A nanobody against a putative tick short-chain dehydrogenase

An aspartate sits on one helix of this putative Ixodes short-chain dehydrogenase, a negative charge beside a patch of alanine, valine and methionine. The starting nanobody covered this site mainly with its CDR3 loop.

Target sequence: MSTSFQERSMCGRLTVVTGGGGGIGKAICDVLAEKSVQLVVADIDLAAAEAVANALPGARDGQKHIAMHVDVSNSLSVQALFRAIKDVYEEPVSMLVNCAAPSSPFT

Starting nanobody: QVQLQESGGGLVQAGGSLRLSCTYSGQTFRAFDRGWFRQAPGKERETVATIDGKSGSTQYADAVKGRFTISRDNAKDTVYLEMNSLKPEDTAVYYCASRLIRDGFLLIENWGQGTQVTVSS

This is the structural model for those sequences.
Amino acid sequence: MSTSFQERSMCGRLTVVTGGGGGIGKAICDVLAEKSVQLVVADIDLAAAEAVANALPGARDGQKHIAMHVDVSNSLSVQALFRAIKDVYEEPVSMLVNCAAPSSPFT
Amino acid sequence: QVQLQESGGGLVQAGGSLRLSCTYSGQTFRAFDRGWFRQAPGKERETVATIDGKSGSTQYADAVKGRFTISRDNAKDTVYLEMNSLKPEDTAVYYCASRLIRDGFLLIENWGQGTQVTVSS
Repeated sequence: MSTSFQERSMCGRLTVVTGGGGGIGKAICDVLAEKSVQLVVADIDLAAAEAVANALPGARDGQKHIAMHVDVSNSLSVQALFRAIKDVYEEPVSMLVNCAAPSSPFT
Repeated sequence: QVQLQESGGGLVQAGGSLRLSCTYSGQTFRAFDRGWFRQAPGKERETVATIDGKSGSTQYADAVKGRFTISRDNAKDTVYLEMNSLKPEDTAVYYCASRLIRDGFLLIENWGQGTQVTVSS
């Protein structure tokens, strides 16, 4: 029985990277995009997320990555993010990479 | 880079018509709300017309109702503004935008560079 389709597990997979607009999150976006992962680059700084998403190589079939605003310290913002992702993409999120730091100094 | 590109602006006499186009590349547009906005010299940017990404429902500013029509071609990722019976007060820079708003949060906002529409009397 052939397993070749299972061996291409990263290609086309939908991944959300919080804190993807800079730092370690940006570096992870670079690595994942090279593996043809479809990315949502999420950051509190939407302009930074847009810059990262626009600079990445495209996913399968030349699809561009998408940038979205999120405030990870606000649970309603996080819920709105995932509802919006379901509006944009038909497939479920396969992977979530959390690179955002909360803005609170007491955590 | 993913960009919105407006075209179709120009100089036209009052009573004339123009068709603006706005093409967005790199993303499926079905979930995004789209619109045309304008800014005349010395005035704030105002909404002209919007089209809901999912339902296709349209809304218009009172000043343009019956004269302007927003439409879309999802196969071309393009939104149009057909402007008829143009008046000098329609003179402005026209911008297209796309937005994704969920639960009161603006998650995505993209603007075009603008196209000048000038209506002479």

Every structure and binding outcome here came from computational prediction, and none was measured experimentally. Numbering is sequential along each chain, without an antibody scheme. Mutations were always in the binder, and each round was compared with the parent, the best design so far.

Round 1 made L100F/D103K in CDR3. Leu100 had rested on target Ala84, and Asp103 had formed a salt bridge with target Arg83. The model suggested that the pair left affinity far lower. No reliable pose emerged. Lysine facing arginine could repel and phenylalanine could crowd the helix, but the effects were not separated.

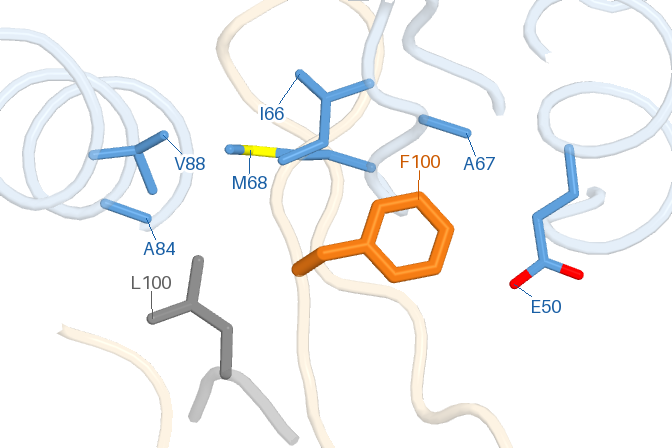
L100F overlaid on the parent's pose near target Met68, Ala84 and Val88, with the old side chain gray, the new one orange and target residues blue. Each close-up shows one of several predicted models, with close polar atoms joined by dashes; some don't hold up in repeat predictions, and the text doesn't count them.

Round 2 made Q27E in CDR1, where Gln27 had lain against target Lys64 and hydrogen-bonded to its backbone. With glutamate, the complex was predicted to be much less stable. Its pose was uncertain. Glutamine's amide can donate a hydrogen bond and a carboxylate cannot, which may have outweighed any attraction to the lysine.

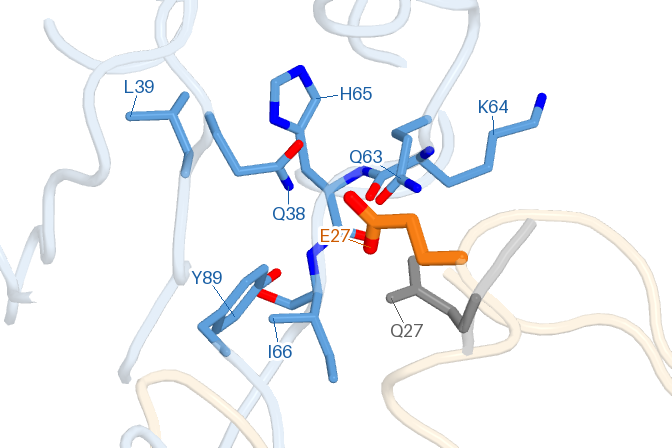
Q27E overlaid on the parent's pose near target Gln63, Lys64 and His65.

Round 3 made L107R in CDR3, where Leu107 had shared a backbone hydrogen bond with His69 on a target strand. Predicted binding went down sharply. The binder could not be placed reliably. Arginine keeps the same backbone groups, so its long, charged side chain was probably the difficulty.

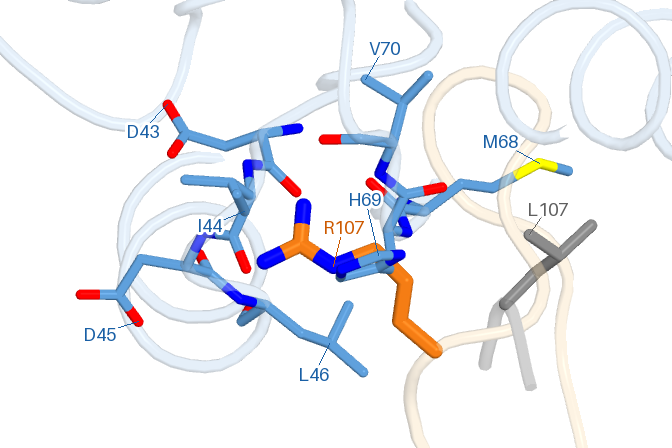
L107R overlaid on the parent's pose near target Leu46, Met68 and His69.

Round 4 combined F32G/L107F. Phe32 in CDR1 had only grazed target Ile66 and Val88, while Leu107 had paired with target His69. Together they pushed predicted binding downward. No dependable pose showed why, though glycine might have loosened CDR1.

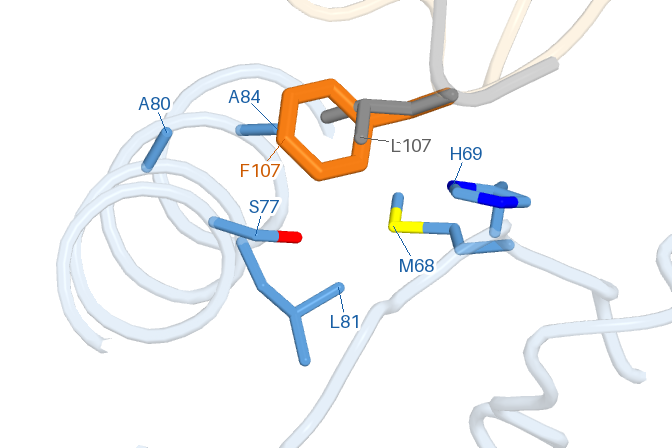
L107F near target Met68, His69, Ala80 and Leu81.

Round 5 made I108V/E109W in CDR3. Ile108 had leaned on target Ile66 and Met68, and Glu109 had brushed target Leu46 and Glu50. Against the parent, the variant was predicted to bind far more weakly. Its placement was unresolved, so lost packing from valine and crowding from tryptophan both remained possible.

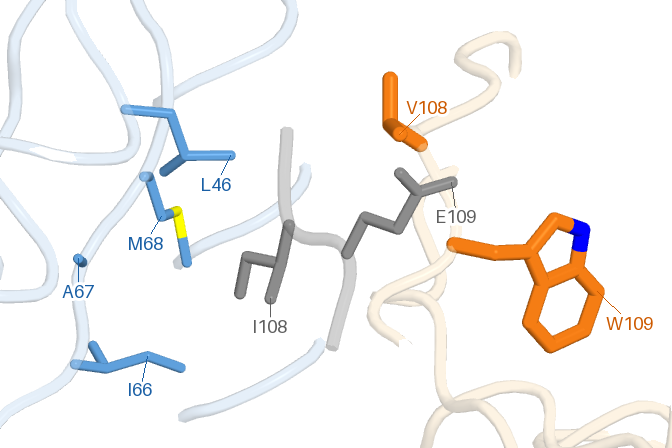
I108V/E109W overlaid on the parent's pose near target Leu46, Ile66 and Met68.

Round 6 made L107W, again at the residue paired with target His69. The model put affinity far below the parent's. It found no trustworthy pose, perhaps because the rigid double ring could not fit while the backbones stayed together.

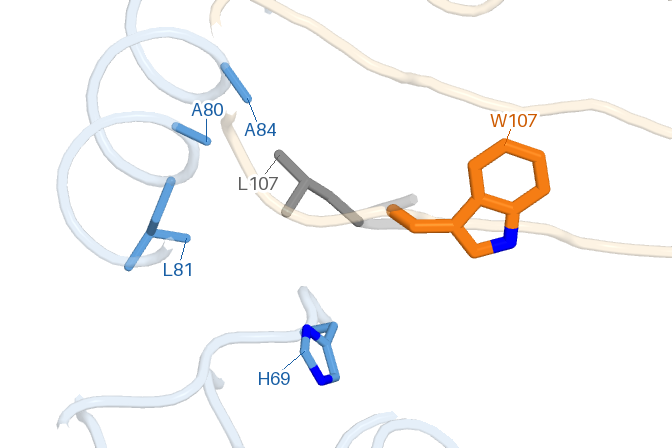
L107W overlaid on the parent's pose near target His69, Ala80, Leu81 and Ala84.

Round 7 made K54R/F105Y. Lys54 in CDR2 had skimmed target Asp87, and Phe105 in CDR3 had covered target Leu76, Ser77 and Ala80. With both mutations, the complex was expected to be about as stable as before. Arg54 hydrogen-bonded to the backbone of target Asp87, while Tyr105 kept the packing and added a hydrogen bond to target Asn74. Such bonds may merely replace bonds to water. The starting design remained the parent.

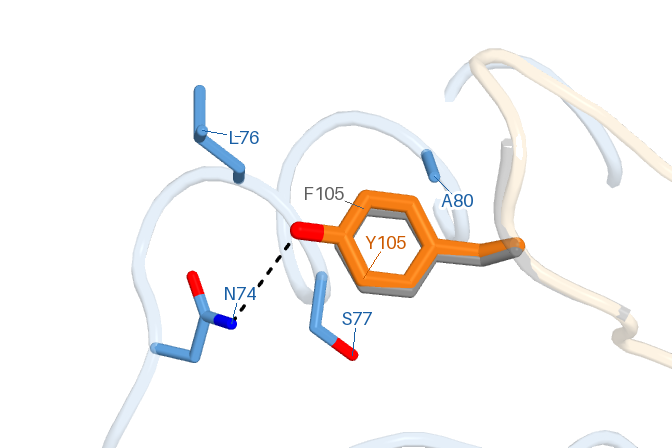
F105Y near target Asn74, Leu76, Ser77 and Ala80.

Round 8 made A31T/I108K. Ala31 in CDR1 had scarcely reached target Asp87, and Ile108 had contacted target Ile66 and Met68. Predicted binding went up, and this variant became the parent. Thr31 pressed against Asp87, while Lys108 kept Ile66 and formed a salt bridge with target Glu50. Lysine plausibly suited this spot because its hydrocarbon stem can pack while its tip reaches an acid, though neither mutation was tested alone. Binder Leu100 also gained target Met68, and binder Gln1 hydrogen-bonded to target Asn54.

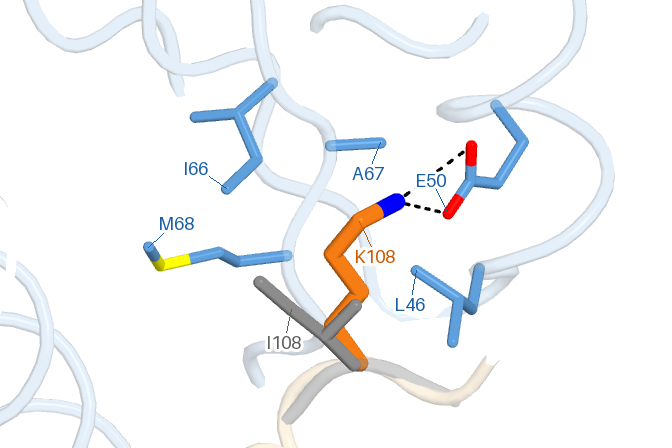
I108K near target Glu50, Ile66 and Met68.

Round 9 made L100N/R102Y in CDR3. Leu100 had sat among target Met68, Ala84 and Val88. Arg102 had lain over target Ala80 and Ala84 and formed a salt bridge with Asp87. The pair drove predicted binding steeply downward. No pose was convincing. A polar amide in a nonpolar patch and the loss of a charge pair were both plausible causes.

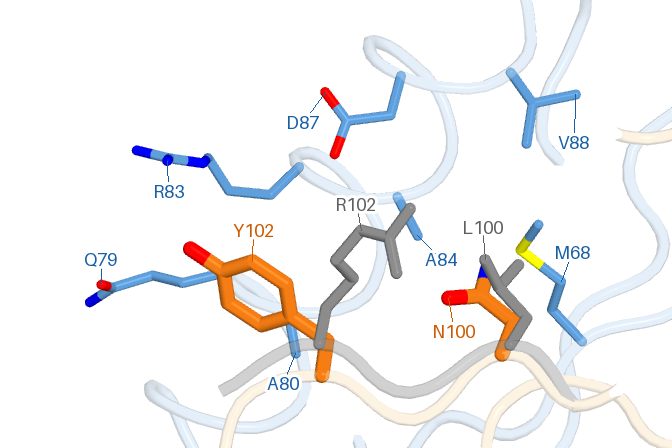
L100N/R102Y near target Met68, Ala84, Asp87 and Val88.

Round 10 made F29Y/L107F. Phe29 in CDR1 had rested on target Ile66 and Val88. In this parent, Leu107 nestled against target Ala80, Leu81 and Ala84 besides pairing with His69. The variant was predicted to bind more weakly than the parent. Both new rings kept those contacts, and Phe107 added target Met68, but binder Asp103 traded its packing on target Arg83 for Ala80. The bulkier residue at 107 may have shifted CDR3, though the contacts did not settle this.

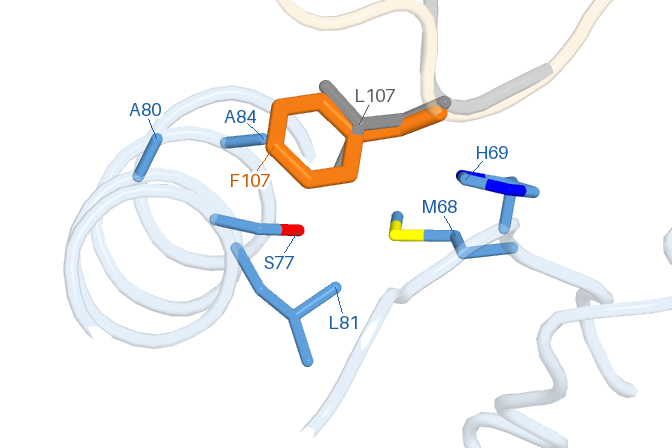
L107F near target Met68, Ala80, Leu81 and Ala84.

Round 11 made F29D/L100V. Phe29 had covered target Ile66 and Val88, and Leu100 had reached target Met68, Ala84 and Val88. The model suggested that affinity ended up lower. Asp29 now only grazed Val88, and Val100 only grazed Ala84. Both side chains seemed too short to cover the nonpolar patch, and aspartate also brought a charge to it.

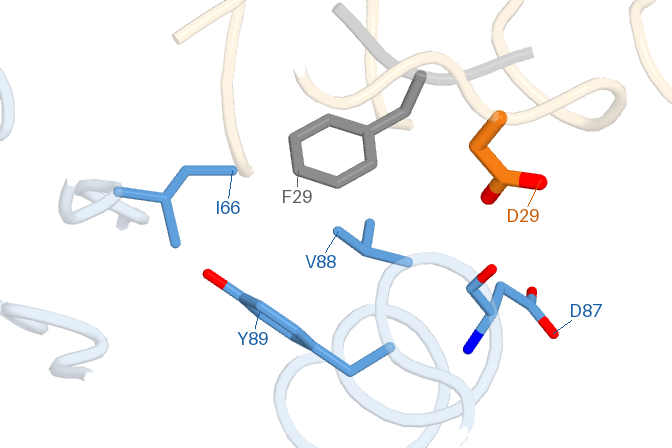
F29D near target Ile66, Asp87 and Val88.

Round 12 made L107S, replacing the leucine beside target His69, Ala80, Leu81 and Ala84. With serine, the complex was expected to be far less stable. The pose was not reliable. A small polar group probably left that nonpolar surface unfilled, suggesting that this position needed a close fit as well as a backbone bond.

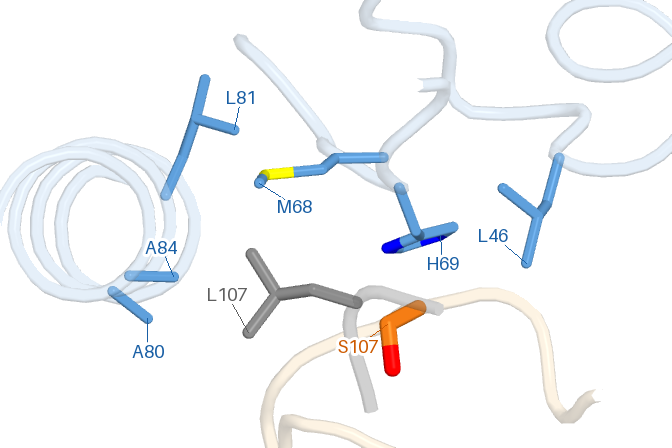
L107S overlaid on the parent's pose near target His69, Ala80, Leu81 and Ala84.

Round 13 made R102N, at the arginine that had spanned target Ala80 and Ala84 and paired with Asp87. Predicted binding went down. Asn102 still lay along the helix, now touching target Arg83 too, and binder Phe29 gained target Tyr89. However, the salt bridge to Asp87 became an ordinary hydrogen bond, so the positive charge likely mattered.

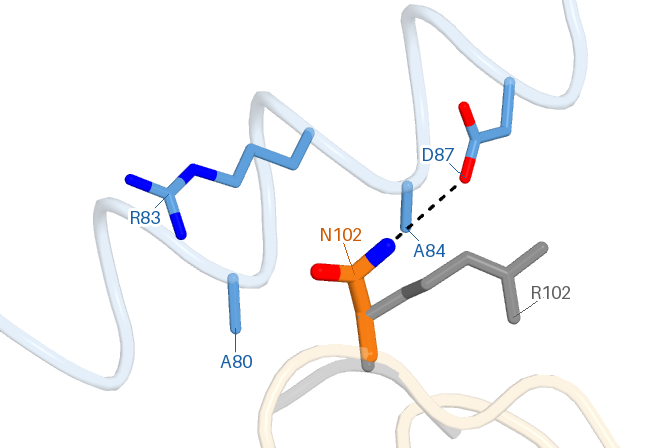
R102N near target Ala80, Arg83, Ala84 and Asp87.

Round 14 made L100I/L107Y. Leu100 had touched target Met68, Ala84 and Val88, and Leu107 had touched target His69, Ala80, Leu81 and Ala84. The two pushed predicted binding far downward. No credible pose resulted. Isoleucine branches closer to the backbone and tyrosine is bulkier, so either could have spoiled the fit.

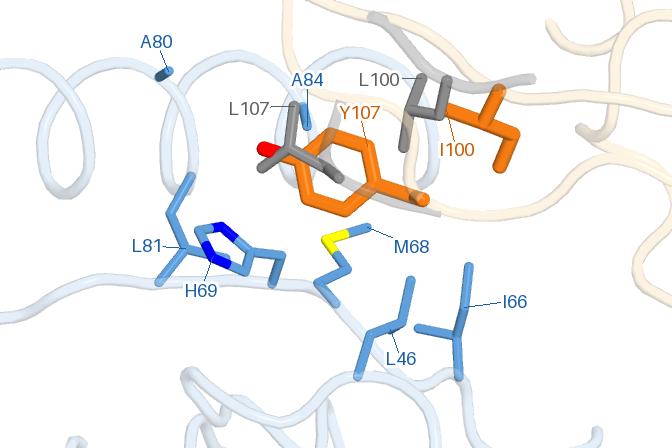
L100I/L107Y near target Met68, Ala80, Leu81 and Ala84.

Round 15 made T31S, where Thr31 had pressed against target Asp87. The variant was predicted to bind more tightly than the parent and replaced it. Ser31 kept the contact and added a hydrogen bond to the backbone of Asp87. Losing the methyl group probably let the hydroxyl turn toward its partner.

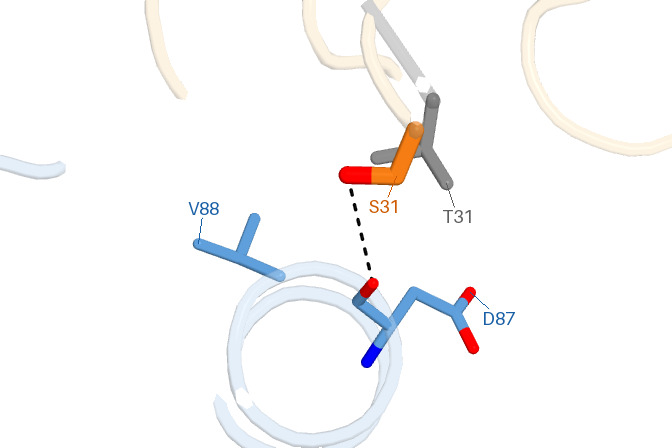
T31S near target Asp87 and Val88.

Round 16 made S31T/L107Y. Ser31 had hydrogen-bonded to target Asp87, and Leu107 had sat against target His69, Ala80, Leu81 and Ala84. The model suggested that affinity fell a long way. The binder had no settled placement. Since the previous parent had docked with Thr31 and otherwise differed only at 107, this pointed to tyrosine, perhaps too large and polar there.

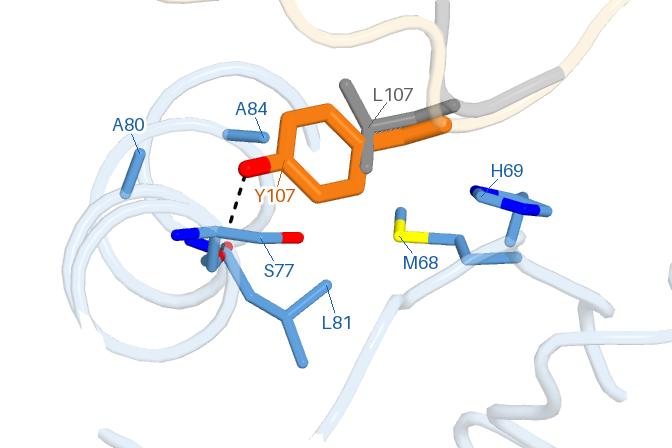
L107Y near target His69, Ala80, Leu81 and Ala84.

Round 17 made F29Y/S55D. Phe29 had rested on target Ile66 and Val88, while Ser55 in CDR2 had no lasting target contact. With both, the complex was predicted to be more stable, and the variant became the parent. Tyr29 kept the same partners, Asp55 made no lasting contact either, and binder Gln27 gained target Gln63. These contacts did not clearly explain the gain or assign it to either mutation.

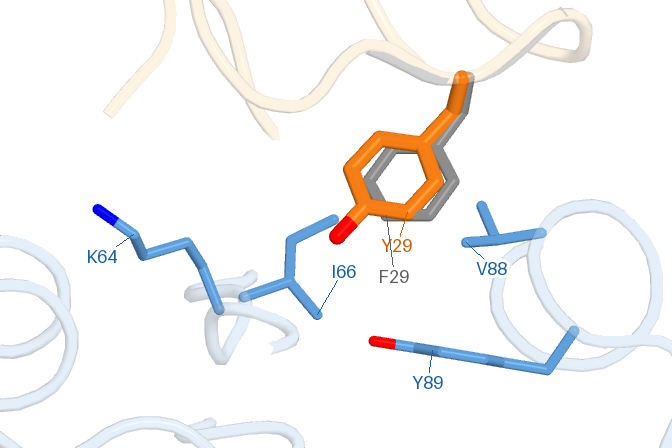
F29Y near target Lys64, Ile66, Val88 and Tyr89.

That design was the best overall, carrying F29Y/A31S/S55D/I108K relative to the start. It was predicted to bind far better than the starting nanobody, with moderate confidence in the modelled interface.

Final nanobody: QVQLQESGGGLVQAGGSLRLSCTYSGQTYRSFDRGWFRQAPGKERETVATIDGKDGSTQYADAVKGRFTISRDNAKDTVYLEMNSLKPEDTAVYYCASRLIRDGFLLKENWGQGTQVTVSS

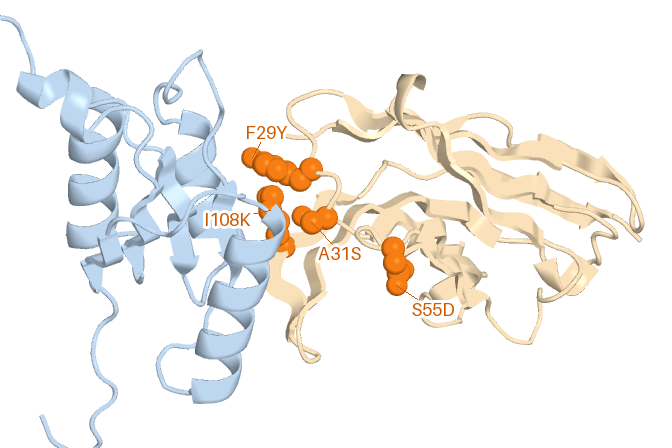
The final complex, with the target pale blue, the binder pale orange and side chains that differ from the start as orange spheres.

The predictions favored a closely fitted nonpolar center. Binder position 107 wanted leucine, with its backbone paired to target His69 and its side chain against Met68, Ala80, Leu81 and Ala84. Leucine also suited binder position 100, over target Met68, Ala84 and Val88, although its replacements were only tried alongside other mutations. Aromatic rings suited binder position 29, over target Ile66 and Val88, and position 105, over target Leu76, Ser77 and Ala80.

Around that center, the predictions favored matched polar partners. Target Asp87 took salt bridges from binder Arg102 and Lys54, and a hydrogen bond to its backbone from the small Ser31. Binder Asp103 paired with target Arg83, binder Lys108 with target Glu50, and the neutral binder Gln27 with the backbone of target Lys64. The clearest things to avoid in the binder were aromatic, charged or small polar residues at 107, glutamate at 27, and loss of the positive charge at 102.